Researcher: The binder covers a surface of helices and loops, with hydrophobic patches among charged residues, on DNA polymerase III subunit epsilon from Campylobacterales.

The target sequence: MKSNKNFYMGLIDRLKKAPIDFDDFLDILSRHKERFFDNPELEFELLLSNGFPLDIEENKVFLKTTKTLIPEQTFCIVDIETNGGHVNKGHQIIEIGAVKYRNGEIIDSFESLVYAKDIPEYIQSVTNITPKMLENAPFLKNVLEKFKLFLEDDVFVAHDIKFDYNFISSSLEKYHLGKLYNRKLCTIDLARRTIKAEKYGLKSLKELLNIDIDNHHRAYSDALSTTYILKESLKHISKEIQTVEDLINFSKSAKPVMPKMEVNHGKREQKKDNIEKEN

The starting minibinder, 93 residues long: MKEEIDFDDIIEAIIEIFKEDAEEIRKVLKKILEKLKKNKHKKITKEELNQILKFFLKYLKKIRKKKSKRSRRNRIKIMIIIQPLKKKFFRKK

Predicted complex (target, then binder):
């Protein structure tokens, strides 16, 4: 018996190879034991509404990110602050910050505090979020609904993506708002293949790249900083990496591809094999 | 904490979603919701849920063709409404 996670990972792998006939896709959904709706057409709509970037063309379902060029893709860079590490222990999001980035430009932003009864003192010290800041903040369910409308089916981007993605997805499930099906891009993974650094934590990369944004532990400031790290990484990808799926695959590759550094003060620019060292 | 969805919430959300969209679909949905509103129950029966799901599916299939940002947001809003409704009915049996 496959787990729910393995089912959708396998479905993505199939869609990366070729589109799937729409009736065949519905049959696949109808056989999934952990489906939410028994009607597979409703289940298809649920996937679309919860961020799975699917579309239909010539009666075939395809993964949009296999055809979307990197400059055409909206990336949603997300950071959260929480009052603990585990949704199943009653911990919750206390702040969300997000930035939409496309083609070199920040095109939208999202920011909200979240009402919470308690914030452990050590979390207050590292986040600078106090109970007074949260006493009139909107409730988590309402913030999550607004965040879903902001996120849509854009690529979910985060620095160390597992925590943010899984915490938000689990929080949505708690309120019966589904789970996330968005494609993911981890800026740590991408930076390891595009930026030469000793450490790839957010603080270290901010110092290396001279990113000076106040409130280092606030979710929006960190989402914005992560956006600039993404922008820097995208300058250094090979031109052969053209689609969003190419980019995601590259970010997980075993052999990082670092752009060659050309001689930027030299006059003779690009005799690459003749000039292995710059002066 | 109170129950988060009731008939009035459903009716308001549906009227908001459809007020600028296909008038004929709005009329059919309004008739169904007015019937459901008369009962003034905080809970929706399985049969009423099935009627609502059928109507929303018909609408979702129609707006999928439009591919606009507004249609994508409307799909999300509709799913925000109907996912908790399904959970509520399975809890009751």
């Amino acid at each position: 018996m496959k787990s729910n996670k393995n089912f959708y990972m396998g479905l993505i792998d199939r869609l990366k190879k070729a589109p799937i006939d729409f009736d065949d896709f519905l049959d696949i959904l109808s056989r999934h034991k952990e489906r939410f709706f028994d009607n597979p057409e409703l289940e298809f709509e649920l996937l679309l509404s919860n961020g799975f970037p699917l579309d239909i063309e010539e009666n075939k379902v395809f993964l949009k990110t296999t055809k979307t060029l990197i400059p055409e893709q909206t990336f949603c860079i997300v950071d959260i602050e929480t009052n603990g590490g585990h949704v199943n222990k009653g911990h919750q999001i206390i702040e969300i910050g997000a930035v939409k980035y496309r083609n070199g430009e920040i095109i939208d932003s999202f920011e909200s505090l979240v009402y919470a009864k308690d914030i452990p003192e050590y979390i207050q010290s590292v986040t600078n979020i106090t109970p007074k800041m949260l006493e009139n903040a909107p409730f988590l369910k309402n913030v999550l609904e607004k965040f879903k409308l902001f996120l849509e089916d854009d690529v979910f981007v985060a620095h160390d993506i597992k925590f943010d993605y899984n915490f938000i997805s689990s929080s949505l499930e708690k309120y019966h708002l589904g789970k996330l099906y968005n494609r993911k891009l981890c800026t740590i993974d991408l930076a390891r293949r595009t930026i030469k650094a000793e450490k790839y934590g957010l603080k270290s990369l901010k110092e290396l790249l001279n990113i000076d944004i106040d409130n280092h532990h606030r979710a929006y400031s960190d989402a914005l900083s992560t956006t600039y790290i993404l922008k820097e990484s995208l300058k250094h990808i090979s031109k052969e990496i053209q689609t969003v799926e190419d980019l995601i695959n590259f970010s997980k590759s075993a052999k990082p591809v670092m752009p060659k550094m050309e001689v930027n003060h030299g006059k003779r620019e690009q005799k690459k094999d003749n000039i292995e060292k710059e002066n | 904490m109170k129950e988060e969805i009731d008939f009035d919430d459903i009716i308001e959300a549906i009227i908001e979603i459809f007020k600028e969209d296909a008038e004929e679909i709005r009329k059919v949905l309004k008739k169904i919701l007015e019937k459901l509103k008369k009962n003034k129950h905080k809970k929706i029966t399985k049969e009423e849920l099935n009627q609502i799901l059928k109507f929303f599916l018909k609408y979702l299939k129609k707006i999928r063709k439009k591919k606009s940002k507004r249609s994508r947001r409307n799909r999300i809003k509709i799913m925000i409404i109907i996912q908790p409704l399904k959970k509520k009915f399975f809890r009751k049996k």

How are its mutations assessed?

Modeller: Both the structures and the effects on binding are computed predictions, not measurements.

Researcher: What does L57F+K61Q+I82G do to the binder?

Modeller: It ranks far worse than the start. Originally, L57 in helix 3 rests against target E41 and L42, K61 forms a salt bridge with that glutamate, and I82 in helix 4 meets target F37. The mutant cannot be placed reliably. Losing the charge and putting flexible glycine in a helix may both hurt.

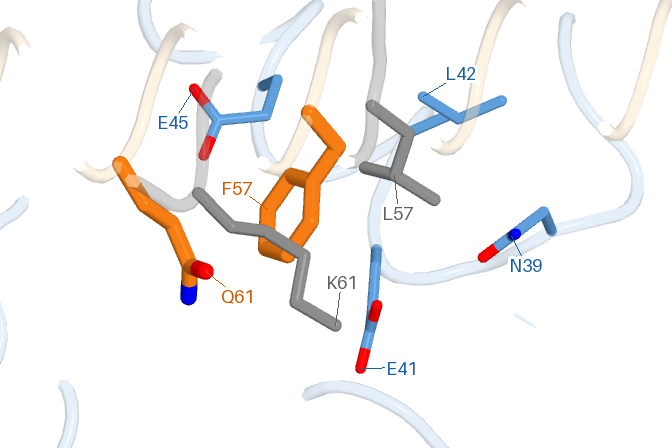
L57F and K61Q near target E41 and L42, with old side chains gray, new ones orange and target residues blue. Each close-up shows one of several predicted models, with close polar atoms joined by dashes; only those that persist from model to model count as bonds in the text.

Researcher: And R72T+M79W+I80K, in helix 4?

Modeller: That also ranks far worse. W79 keeps methionine's target neighbours, F37, E45, L46 and S49, and K80 pairs with target E145, but T72 loses the salt bridge to target E152. The binder shifts and sheds other contacts, perhaps to accommodate the bulky tryptophan.

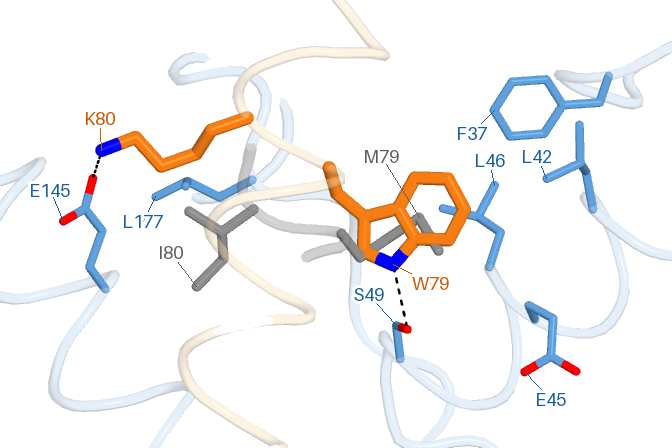
M79W and I80K with target F37, L46, S49, E145 and L177.

Researcher: How about L53A+L57Q+R73K?

Modeller: This design ranks worse than the start. Alanine at 53, in helix 3, loses target F37 and only grazes L42, while K73 scarcely reaches target L149. Q57 gains a hydrogen bond to target E41, apparently too little to repay the lost packing.

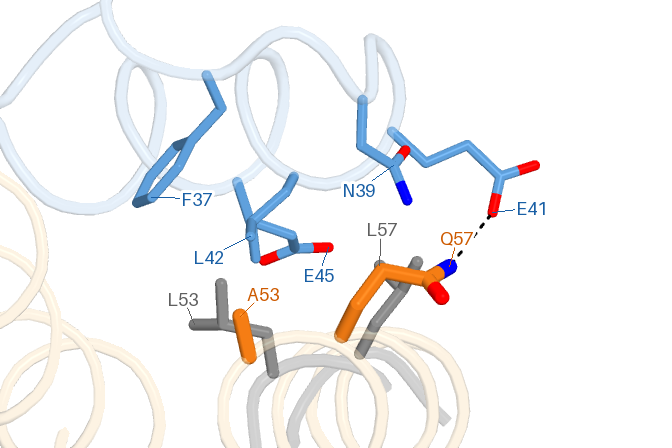
L57Q and L53A beside target F37, E41 and L42.

Researcher: What happens with R73Y+I76K+M79K?

Modeller: It ranks far worse, with no dependable placement. In the start, I76 lies against target K148, L149 and E152, and M79 sits by target F37 and L46. Burying lysine charges in such partly hydrophobic sites is probably costly.

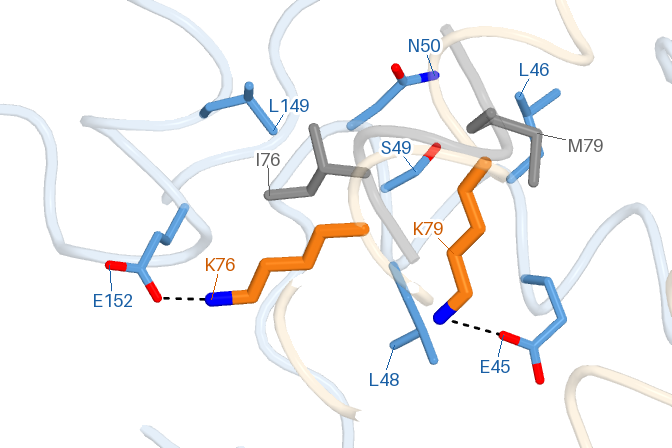
M79K and I76K with target E45, L46, S49, L149 and E152.

Researcher: And L57E+L60D+I80M?

Modeller: Against the start, it ranks far worse. The leucines that covered target E41 and E45 become acids beside those same glutamates, which suggests repulsion. M80 keeps target E145 and L177 and adds K148 and L149, but its own effect cannot be separated.

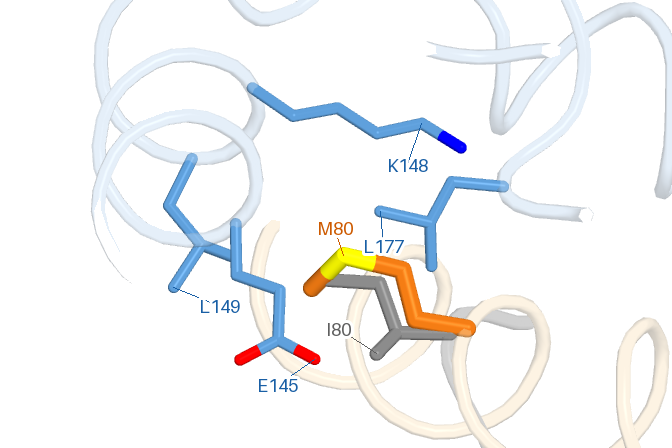
I80M among target E145, K148, L149 and L177.

Researcher: What about E4D+L53W+P84T?

Modeller: The ranking is about the same. Tryptophan covers target F37 and L42 as leucine does, so position 53 seems to tolerate a larger hydrophobic group. Binder loop residue 4 has no lasting contact either way, and position 84 still only brushes target H176. The start remains the current lead.

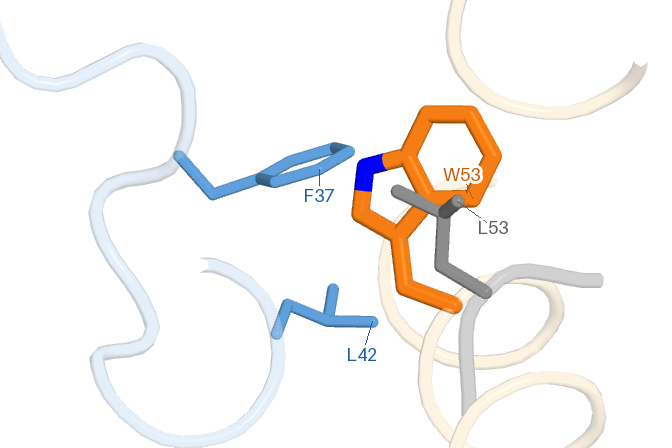
L53W beside target F37 and L42.

Researcher: And V28F+I52V+K77L?

Modeller: It ranks roughly level and is not kept. Binder positions 28 and 52, in helices 2 and 3, make no consistent target contact. L77 leans on target L149 as lysine does, suggesting that a hydrocarbon chain suffices there.

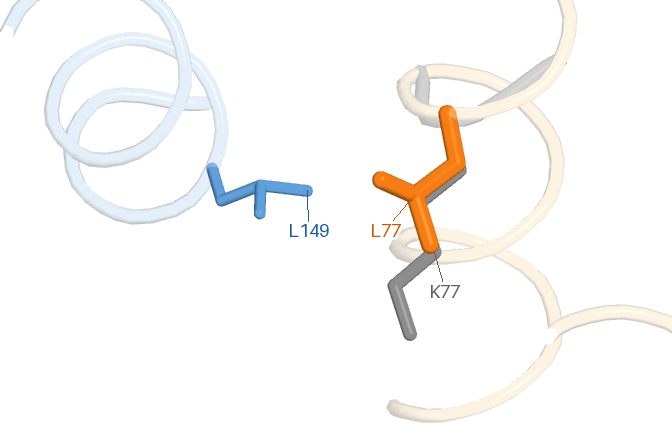
K77L next to target L149.

Researcher: How does R73H+I80M+Q83I fare?

Modeller: It ranks better and becomes the current lead. H73 adds a hydrogen bond to the backbone of target L149, and M80 extends to target K148. I83 gives up glutamine's hydrogen bond to target N50, but keeps F36 and L46 and gains H176. A nonpolar side chain plausibly suits those neighbours, though no single mutation can take the credit.

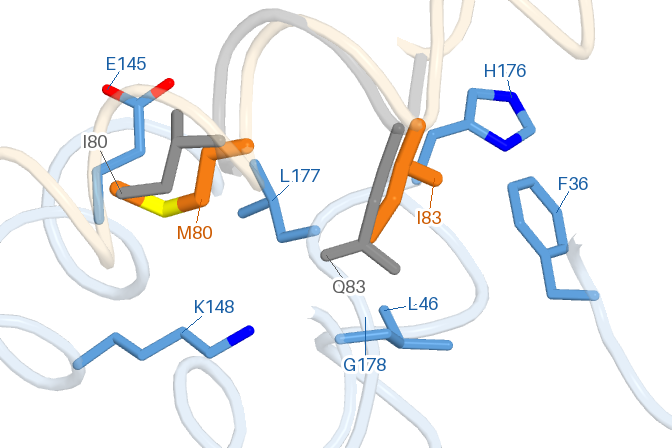
Q83I and I80M with target F36, L46, K148, H176 and L177.

Researcher: What does R72H+R75I+K86T do on that background?

Modeller: The result ranks worse. Helix 4 loses polar links to the target: R72's salt bridge to E152, R75's backbone hydrogen bond to S49, and K86's hydrogen bond to the F36 backbone. H73 picks up target E152, seemingly without making up the difference.

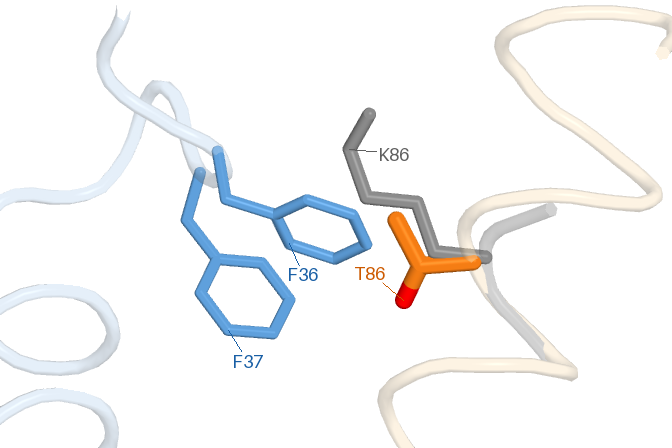
K86T beside target F36 and F37.

Researcher: And I76Y+I83Q+K86E?

Modeller: This ranks worse than the current lead. Y76 gains a hydrogen bond to the backbone of target L177, but the restored Q83 loses target H176. E86 stays against target F36 and F37, yet cannot donate lysine's hydrogen bond. Those losses may outweigh the gain.

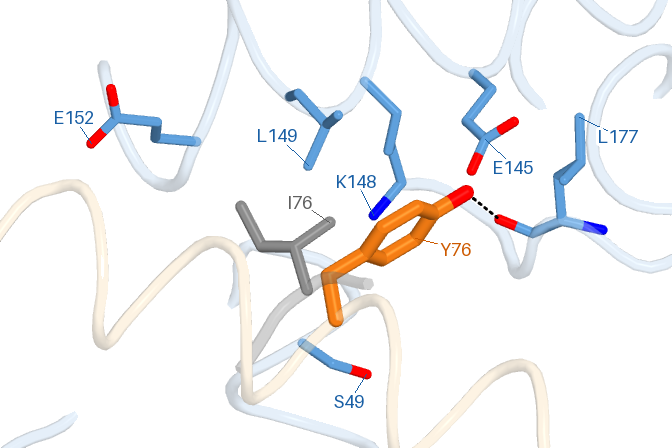
I76Y among target S49, K148, L149 and L177.

Researcher: What about K2T+R75F+K87R?

Modeller: It too ranks worse. F75 lies along target E45, L48 and S49 but loses the backbone hydrogen bond to S49, a possible cause. T2 drops a faint contact with target Y175, while R87 preserves lysine's contacts with target F36 and H176.

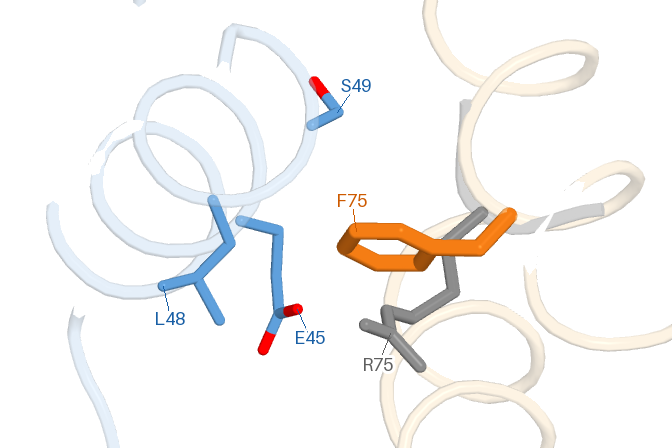
R75F with target E45, L48 and S49.

Researcher: And R64M+M79T+P84T?

Modeller: That combination ranks worse. In helix 3, M64 loses arginine's salt bridge to target E45 and its contacts with F44 and I56. The shorter T79 hydrogen-bonds to target S49 but no longer reaches F37 or E45. T84 bonds to the backbone of target H176, apparently insufficient compensation.

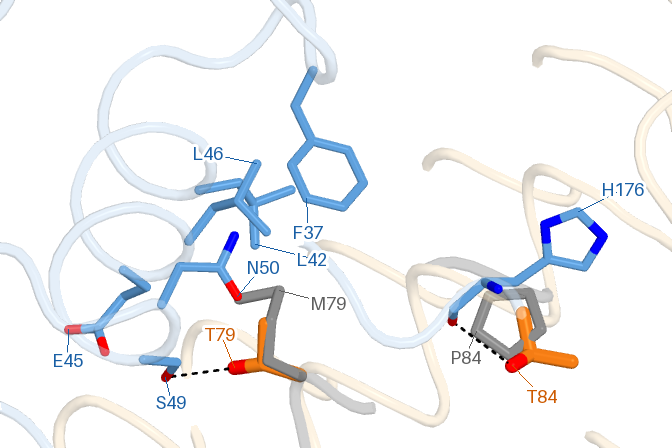
M79T and P84T with target F37, E45, L46, S49 and H176.

Researcher: How about K40E+K87T+K88Y?

Modeller: It ranks better and takes over as the current lead. Local contacts do not explain why: binder positions 40, in a loop, and 88, in helix 4, have no stable target partner before or after, and T87 loses a hydrogen bond to target H176. The benefit may be indirect, since binder K2 now engages target H176 and the E173 backbone, and binder K46 pairs with target D38.

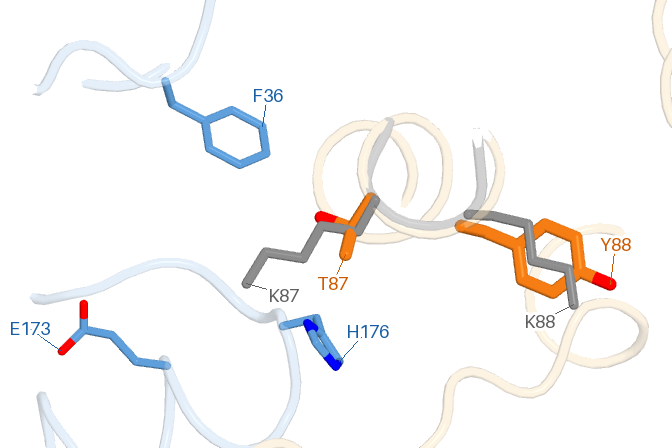
K87T and K88Y with target F36, E173 and H176.

Researcher: What follows from K46R+R72T+K77L?

Modeller: The design ranks far worse than the current lead. Salt bridges to target D38 and E152 disappear, L77 leaves target L149, and the binder shifts, losing bonds from its N-terminal loop. K77L appears harmless in the earlier design, whereas every design replacing R72 falls back. That casts suspicion on R72T without isolating it.

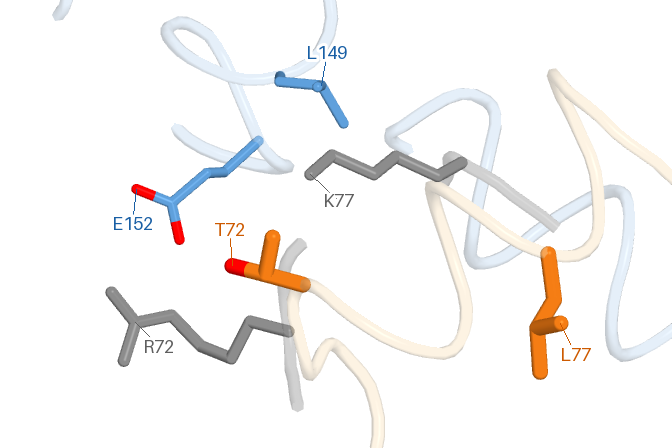
R72T and K77L with target L149 and E152.

Researcher: And E3L+L53E+I83P?

Modeller: It ranks worse. L3 gives up glutamate's salt bridge to target K174 and its backbone hydrogen bonds to K174 and H176. E53 loses target F37, and P83 retains only target F36. Proline may also distort helix 4.

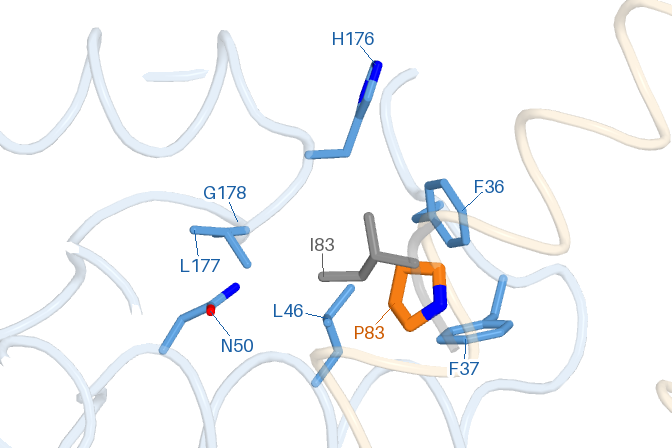
I83P with target F36, L46 and H176.

Researcher: Which design is best overall?

Modeller: The one carrying K40E+R73H+I80M+Q83I+K87T+K88Y. It ranks far better than the start, and its interface is predicted with confidence.

Its sequence: MKEEIDFDDIIEAIIEIFKEDAEEIRKVLKKILEKLKKNEHKKITKEELNQILKFFLKYLKKIRKKKSKRSRHNRIKIMMIIIPLKTYFFRKK

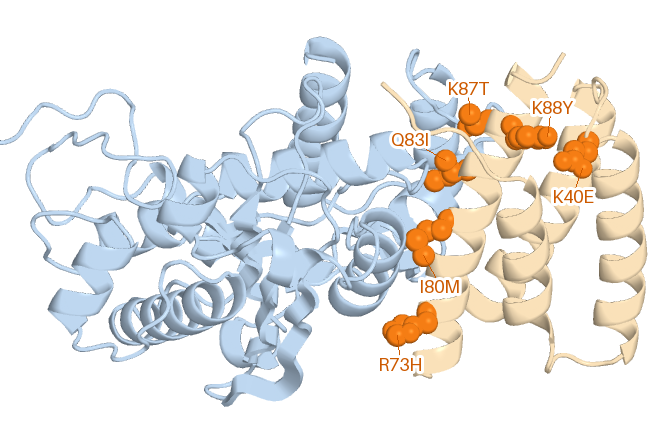
The whole final complex, with the target pale blue, the binder pale orange and side chains that differ from the start as orange spheres.

Researcher: What does this target want from a binder?

Modeller: The predictions favor a hydrophobic centre edged by complementary charges, though grouped mutations make each position's role an inference. In helix 3, they favor sizeable nonpolar residues at 53, 57 and 60, over target F37, L42 and the nearby glutamates, with K61 and R64 pairing with target E41 and E45. In helix 4, they favor I76 and M80 around target K148, L149 and L177, and M79, I82 and I83 around target F36, F37 and L46.

At the rim, the favored binder pairs R72 with target E152, K46 with target D38 and E3 with target K174, and keeps the hydrogen bonds from K2, H73, R75 and K86. The predictions argue against acids at binder positions 53, 57 and 60, lysine at 76, 79 or 80, shrinking 53 or 79, glycine or proline at 82 or 83, and trading away the rim's polar links.